# Shaping a minibinder for Clostridium FliT

A lone tyrosine sits on a loop beside the helices that form this site on the target, the flagellar protein FliT from Clostridium. All structures and binding outcomes here are computed predictions, not laboratory measurements.

Target sequence: MKELMQQLVQFKQATMELIRALQQDEIHKLDALLDNRQVIIENMEKLQYTTEEFTDICDELDILKVQHELLKLMQTKKEDTKQELNKIQVTKNANNNYNKSFYNNASMFNKQI

Starting binder, 63 residues: MEDAEEAIAKAKEVLKKRKSGSPREKRLKRAVETYERMKKRGDSKEAMKIVAQFIDVLLFLID

This is the structural model for those sequences.
């Protein structure tokens, strides 16, 4: 029970960070936050708990409410996130070298070119 | 519940088509395996819903 509570608190926190990242269009943070949530889910799976324990903690923490908020936000961001994923795929085709956005950094490099 | 099973079916289809082994595909695969184990042991609907929604997010980012 204490371990399950700890995991679900961390899950809620990671979910809220996902919501914040989506609201602020910080798409590069999503993978790390999803990795964190995935580890939490796996840790939770390894615990012994009853349906009552899980339900009580979810109710106390409003987990389902926060998850509903994330889902609604994902639906709103669906097109924007999808386009950003496509952009990343194009730039990450290794020979594109577009991760060299620093190369396109106008302030330092562009002052004489 | 139907949403959860729909998400799992989509995830399995994506995993069948995409065998590149990317971090996102590996995350999706692990989440599906976790969902299936929880379903098999009869976990609560709320736990299954949380994992299914997590899978929906993963699917969204792969596509």
């Amino acid at each position: 029970m204490k371990e399950l509570m700890q995991q679900l608190v961390q899950f809620k926190q990671a979910t809220m960070e996902l919501i914040r990242a989506l609201q602020q269009d910080e798409i590069h943070k999503l993978d790390a936050l999803l990795d964190n949530r995935q580890v939490i889910i796996e840790n939770m799976e390894k615990l012994q708990y009853t349906t009552e324990e899980f339900t009580d903690i979810c109710d106390e923490l409003d987990i389902l409410k926060v998850q509903h908020e994330l889902l609604k936000l994902m639906q709103t961001k669906k097109e924007d996130t999808k386009q950003e994923l496509n952009k990343i795929q194009v730039t990450k085709n290794a020979n594109n070298n577009y991760n060299k956005s620093f190369y396109n950094n106008a302030s330092m490099f562009n002052k004489q070119i | 519940m139907e949403d959860a099973e729909e998400a799992i079916a989509k995830a399995k289809e994506v995993l069948k088509k995409r065998k590149s082994g990317s971090p996102r595909e590996k995350r999706l695969k692990r989440a599906v395996e976790t969902y299936e184990r929880m379903k098999k042991r009869g976990d609560s609907k709320e736990a299954m819903k949380i994992v299914a929604q997590f899978i929906d997010v993963l699917l969204f980012l792969i596509d």

The binder's second helix faces the acidic target residues D31, D35, E42 and E45, while its third lies along a largely hydrophobic surface. Each mutant changes the working design, meaning the best binder so far.

## Mutant 1: S44V

Could S44V boost the binder's affinity for the target?

Result: No, predicted binding stays about level. In its loop, binder S44 rests against target T51. Valine also reaches target Y49 and F54, but the wider contact brings no clear benefit, so serine stays.

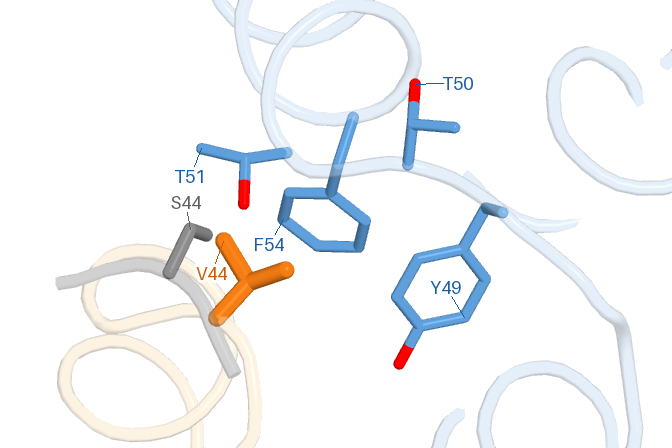
S44V near target Y49, T51 and F54, with the old side chain gray, the new one orange and target residues blue. Throughout, dashed lines are the polar contacts of just the one model drawn; a bond that most other predictions lack is treated as absent in the text.

## Mutant 2: R41N

What's the predicted effect of R41N on binding?

Result: Neutral. Binder R41, in helix 2, hydrogen-bonds to the backbone of target E45, whereas asparagine makes no lasting contact. A new hydrogen bond from binder T34 to target Q38 may compensate. Arginine remains.

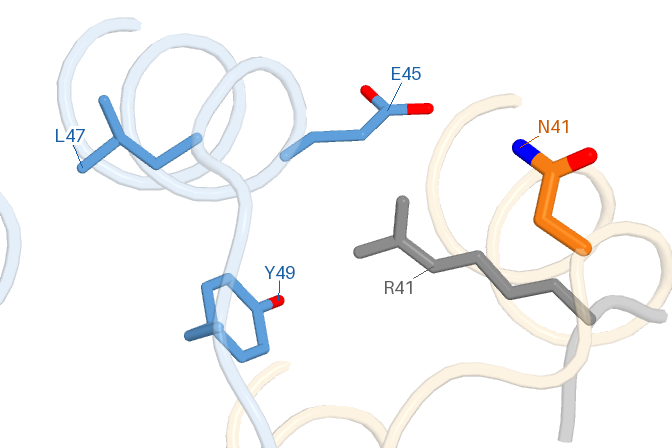
R41N beside target E45, L47 and Y49.

## Mutant 3: I62M

Does I62M make this binder stickier?

Result: No, it is modelled as about equally sticky. At the end of helix 3, neither side chain engages the target steadily, which probably explains the indifference. The change is dropped.

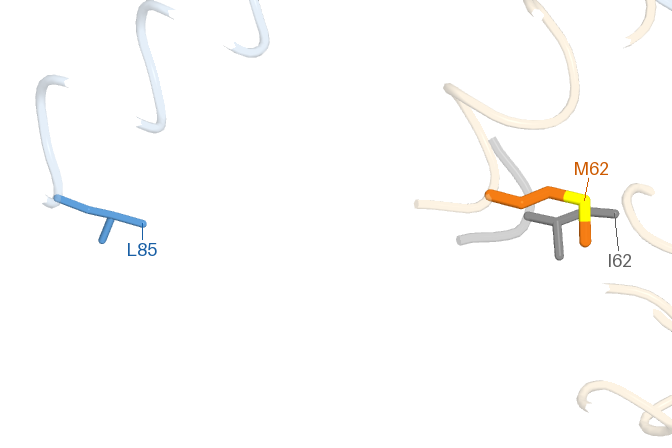
I62M with target L85.

## Mutant 4: R41K + D43A

Could R41K + D43A strengthen binding?

Result: No, binding is expected to stay level. Lysine only grazes target E45, and alanine in the loop gives up the aspartate's hydrogen bond to target Y49. These polar links seem dispensable at this stage. Neither change is kept.

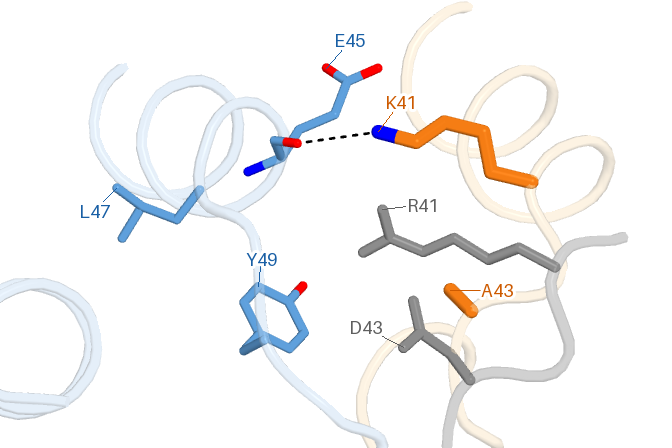
R41K + D43A near target E45, L47 and Y49.

## Mutant 5: A47V

How does A47V affect predicted binding?

Result: Positively. Binder A47, early in helix 3, touches target F54, and the larger valine also meets target T51. The binder shifts, bringing its T34 to target Q38 and its M38 to target E45, while its I50 leaves target F11 and I63. The gain may reflect both local packing and this repositioning. A47V joins the working design.

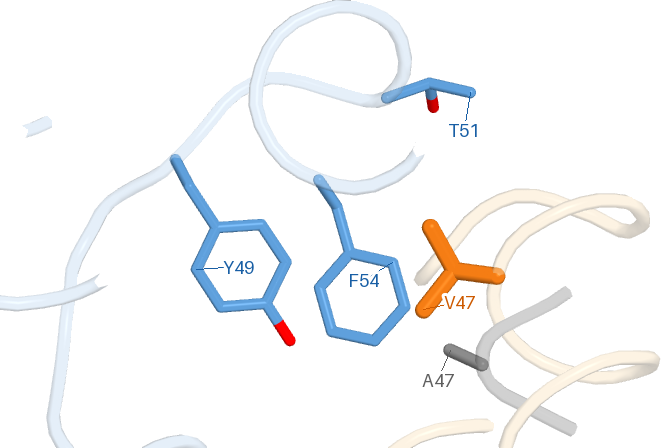
A47V with target Y49, T51 and F54.

## Mutant 6: V47Q

Is the binder stickier with V47Q?

Result: No, it is predicted to be less sticky. Glutamine keeps target F54 and hydrogen-bonds to target Y49, but leaves target T51, and binder R41 loses its own bond to that tyrosine. A compact nonpolar group apparently fits better here. Valine stays.

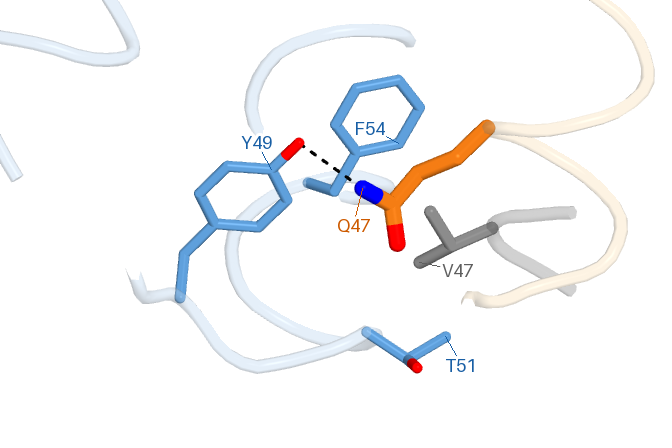
V47Q with target Y49, T51 and F54.

## Mutant 7: F54H

Could F54H in the binder raise its affinity?

Result: Yes, computed binding improves. In the shifted arrangement, this helix 3 phenylalanine lies against target F11, I41, I63 and Q67. Histidine retains only I41 of these, but hydrogen-bonds to target R37 and Q38. A ring with polar nitrogens plausibly suits this border between oily and polar surface. F54H is carried forward.

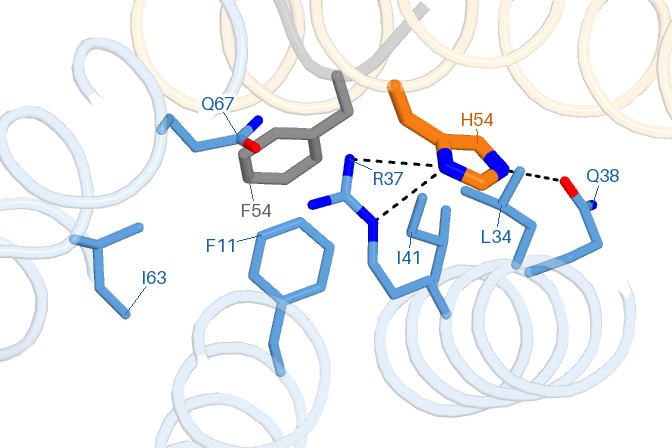
F54H among target F11, R37, Q38, I41, I63 and Q67.

## Mutant 8: D56E + V57A

What's the modelled effect of D56E + V57A on binding?

Result: Positive. In helix 3, the longer glutamate settles against target L71, which aspartate only brushes. Alanine keeps target M74 but gives up valine's contacts with target L34 and L70. Extra reach or reduced crowding could be responsible, and the pair cannot separate them. Both changes are kept.

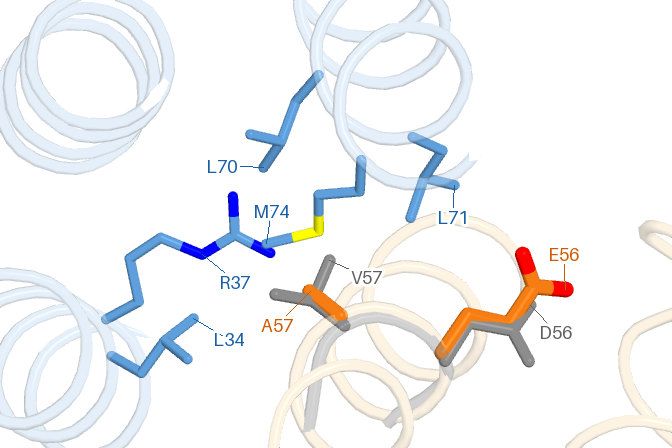
D56E + V57A near target L34, L70, L71 and M74.

## Mutant 9: T34A + L58E

Does T34A + L58E make the binder stickier?

Result: No, about equally sticky by prediction. Alanine removes a helix 2 hydrogen bond to target Q38, and glutamate loosens helix 3's contact with target L34. New bonds from binder R41 to the backbone of target M44 and L47 may offset this. Neither change is adopted.

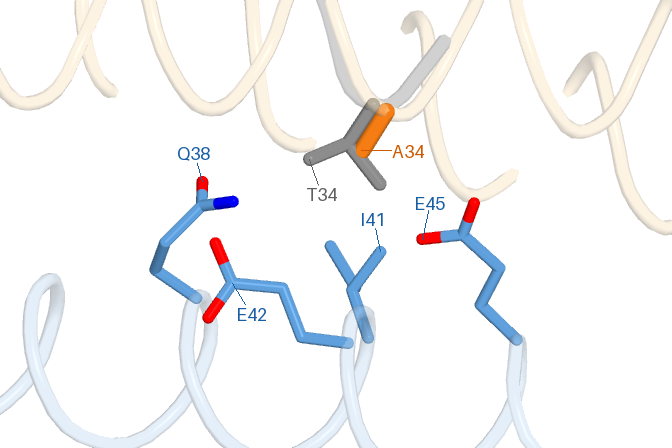
T34A with target Q38, I41, E42 and E45.

## Mutant 10: E46L + D63L

Could E46L + D63L boost affinity?

Result: Yes, the pair is predicted to boost it. Binder E46, early in helix 3, touches target F54 and hydrogen-bonds to target T55. Leucine instead nestles among target F54, T55, C58 and L64. The binder's last residue only skims target K78 before and after, so covering that mostly hydrophobic patch is a plausible explanation, though neither change is tested alone. Both enter the working design.

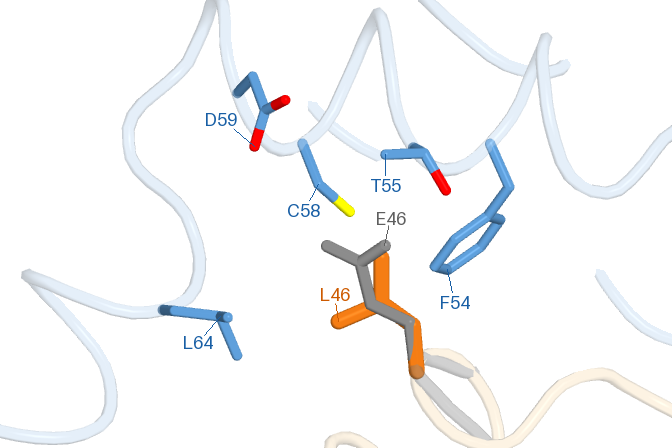
E46L with target F54, T55, C58 and L64.

## Mutant 11: R27Q + F60M

What effect is R27Q + F60M expected to have on binding?

Result: Neutral. Glutamine in helix 2 forfeits arginine's salt bridges to target D31 and D35, though binder R30 picks up the latter, perhaps compensating. In helix 3, methionine keeps target M74 and trades target L22 for Q75. The working design stands.

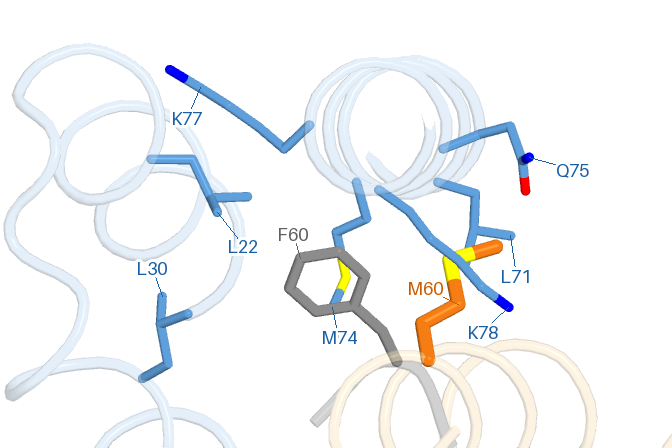
F60M near target L22, M74 and Q75.

## Mutant 12: A31R + L46P

Does A31R + L46P give a stickier binder?

Result: No, a far less sticky one in the prediction. Arginine in helix 2 adds a salt bridge to target D35, where alanine hardly reaches the target. Proline loses leucine's contacts with target C58 and L64, and lacks a backbone NH. Lost packing, helix strain or crowding by arginine could each contribute. Both changes are discarded.

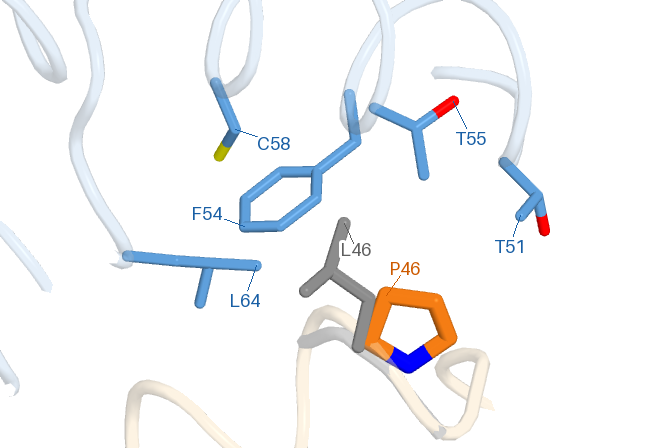
L46P with target T51, F54, T55, C58 and L64.

## Mutant 13: E56P

Could E56P tighten binding?

Result: No, modelled binding stays about level. Proline retains little of glutamate's contact with target L71, while binder F60 gains contacts with target L30 and K78. Proline usually disturbs a helix, and the contacts do not clearly explain its tolerance here. Glutamate remains.

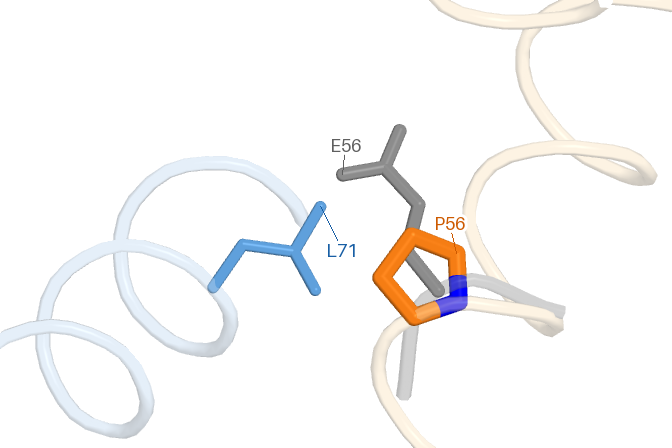
E56P beside target L71.

## Mutant 14: H54E

What's the computed effect of H54E on binding?

Result: Negative. Glutamate forms a salt bridge with target R37 but loses histidine's hydrogen bond and packing with target Q38. Charge pairing seems a poor substitute for a ring that engages both residues. Histidine stays.

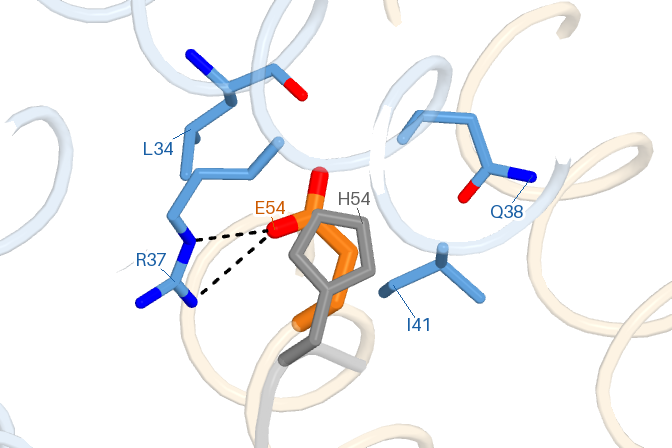
H54E with target L34, R37, Q38 and I41.

## Mutant 15: R41Y

Does R41Y make this binder stickier?

Result: No, it is predicted to be less sticky. Arginine now hydrogen-bonds to target Y49 and the E45 backbone, while tyrosine finds no stable partner. Binder D43 also loses target Y49. Since asparagine is tolerated here in the starting design, the cost may depend on tyrosine's bulk or the altered interface. Arginine is retained.

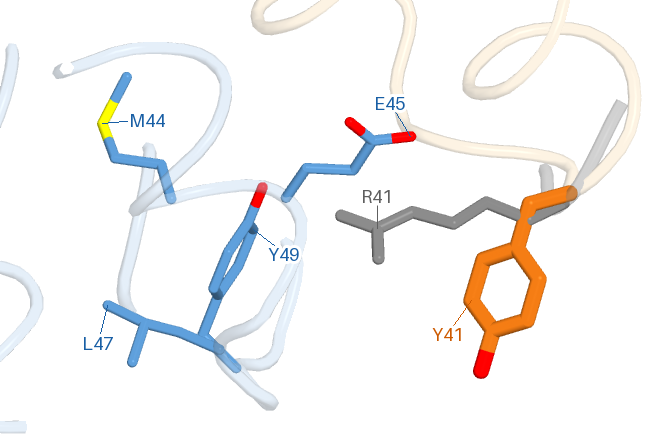
R41Y near target M44, E45, L47 and Y49.

## Mutant 16: D43K

Could D43K improve affinity?

Result: No, predicted affinity holds about steady. Lysine loses the loop's hydrogen bond to target Y49, and binder R41 loses its bonds to target E45 and Y49. Those bonds alone therefore seem not to be decisive. The change is set aside.

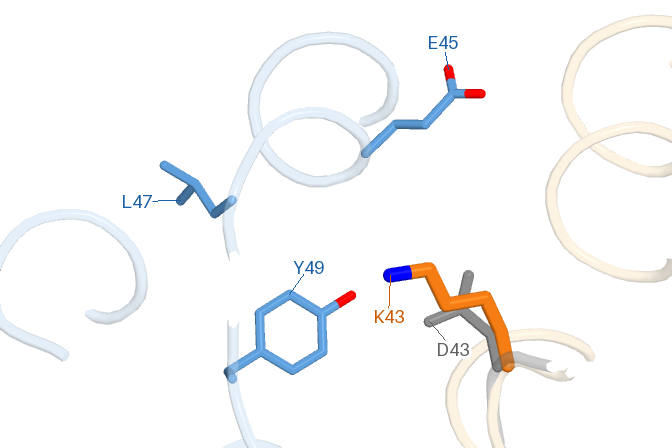
D43K with target E45, L47 and Y49.

## Mutant 17: R41M + I50Q

What's the predicted effect of R41M + I50Q on binding?

Result: Negative. Methionine keeps none of arginine's contacts. In helix 3, glutamine still meets target F11 and F54 but loses isoleucine's hold on target I63 and L64. Burying a polar amide may be costly, although either change could be responsible. Neither is kept.

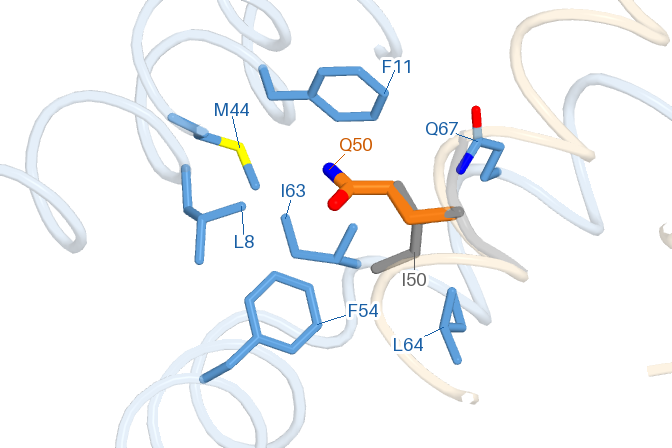
I50Q among target F11, F54, I63, L64 and Q67.

## The final design and what the target wants

The best design overall is mutant 10, carrying E46L + A47V + F54H + D56E + V57A + D63L. It is predicted to bind far better than the start, with a confidently modelled interface.

Final sequence: MEDAEEAIAKAKEVLKKRKSGSPREKRLKRAVETYERMKKRGDSKLVMKIVAQHIEALLFLIL

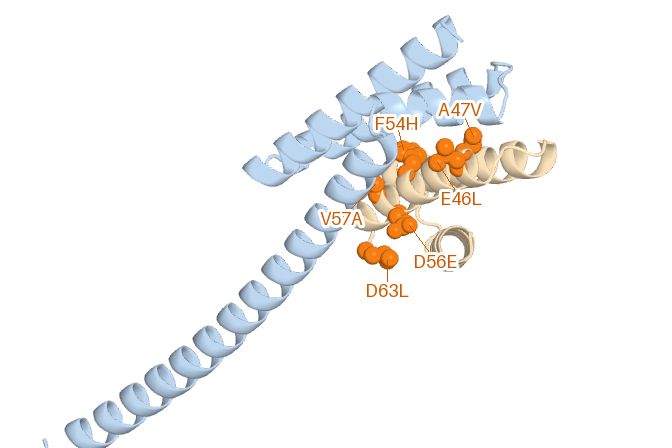
The final complex, with the target pale blue, the binder pale orange and side chains that differ from the start as orange spheres.

The predictions favor nonpolar side chains early in binder helix 3: leucine at 46, valine at 47 and isoleucine at 50, together covering target F11, F54, C58, I63 and L64. At binder position 54 they prefer histidine, which bonds to target R37 and Q38, over phenylalanine or glutamate. Binder E56 and A57 are favored as a pair against target L71 and M74. Arginines along helix 2 complement the target's acidic residues, though several individual polar links appear expendable.

The predictions argue against glutamine at binder position 47 and tyrosine at 41, as well as the pairs R41M + I50Q and especially A31R + L46P. On this surface, they suggest that a new hydrogen bond or salt bridge is worth having only when the side chain also fits its surroundings.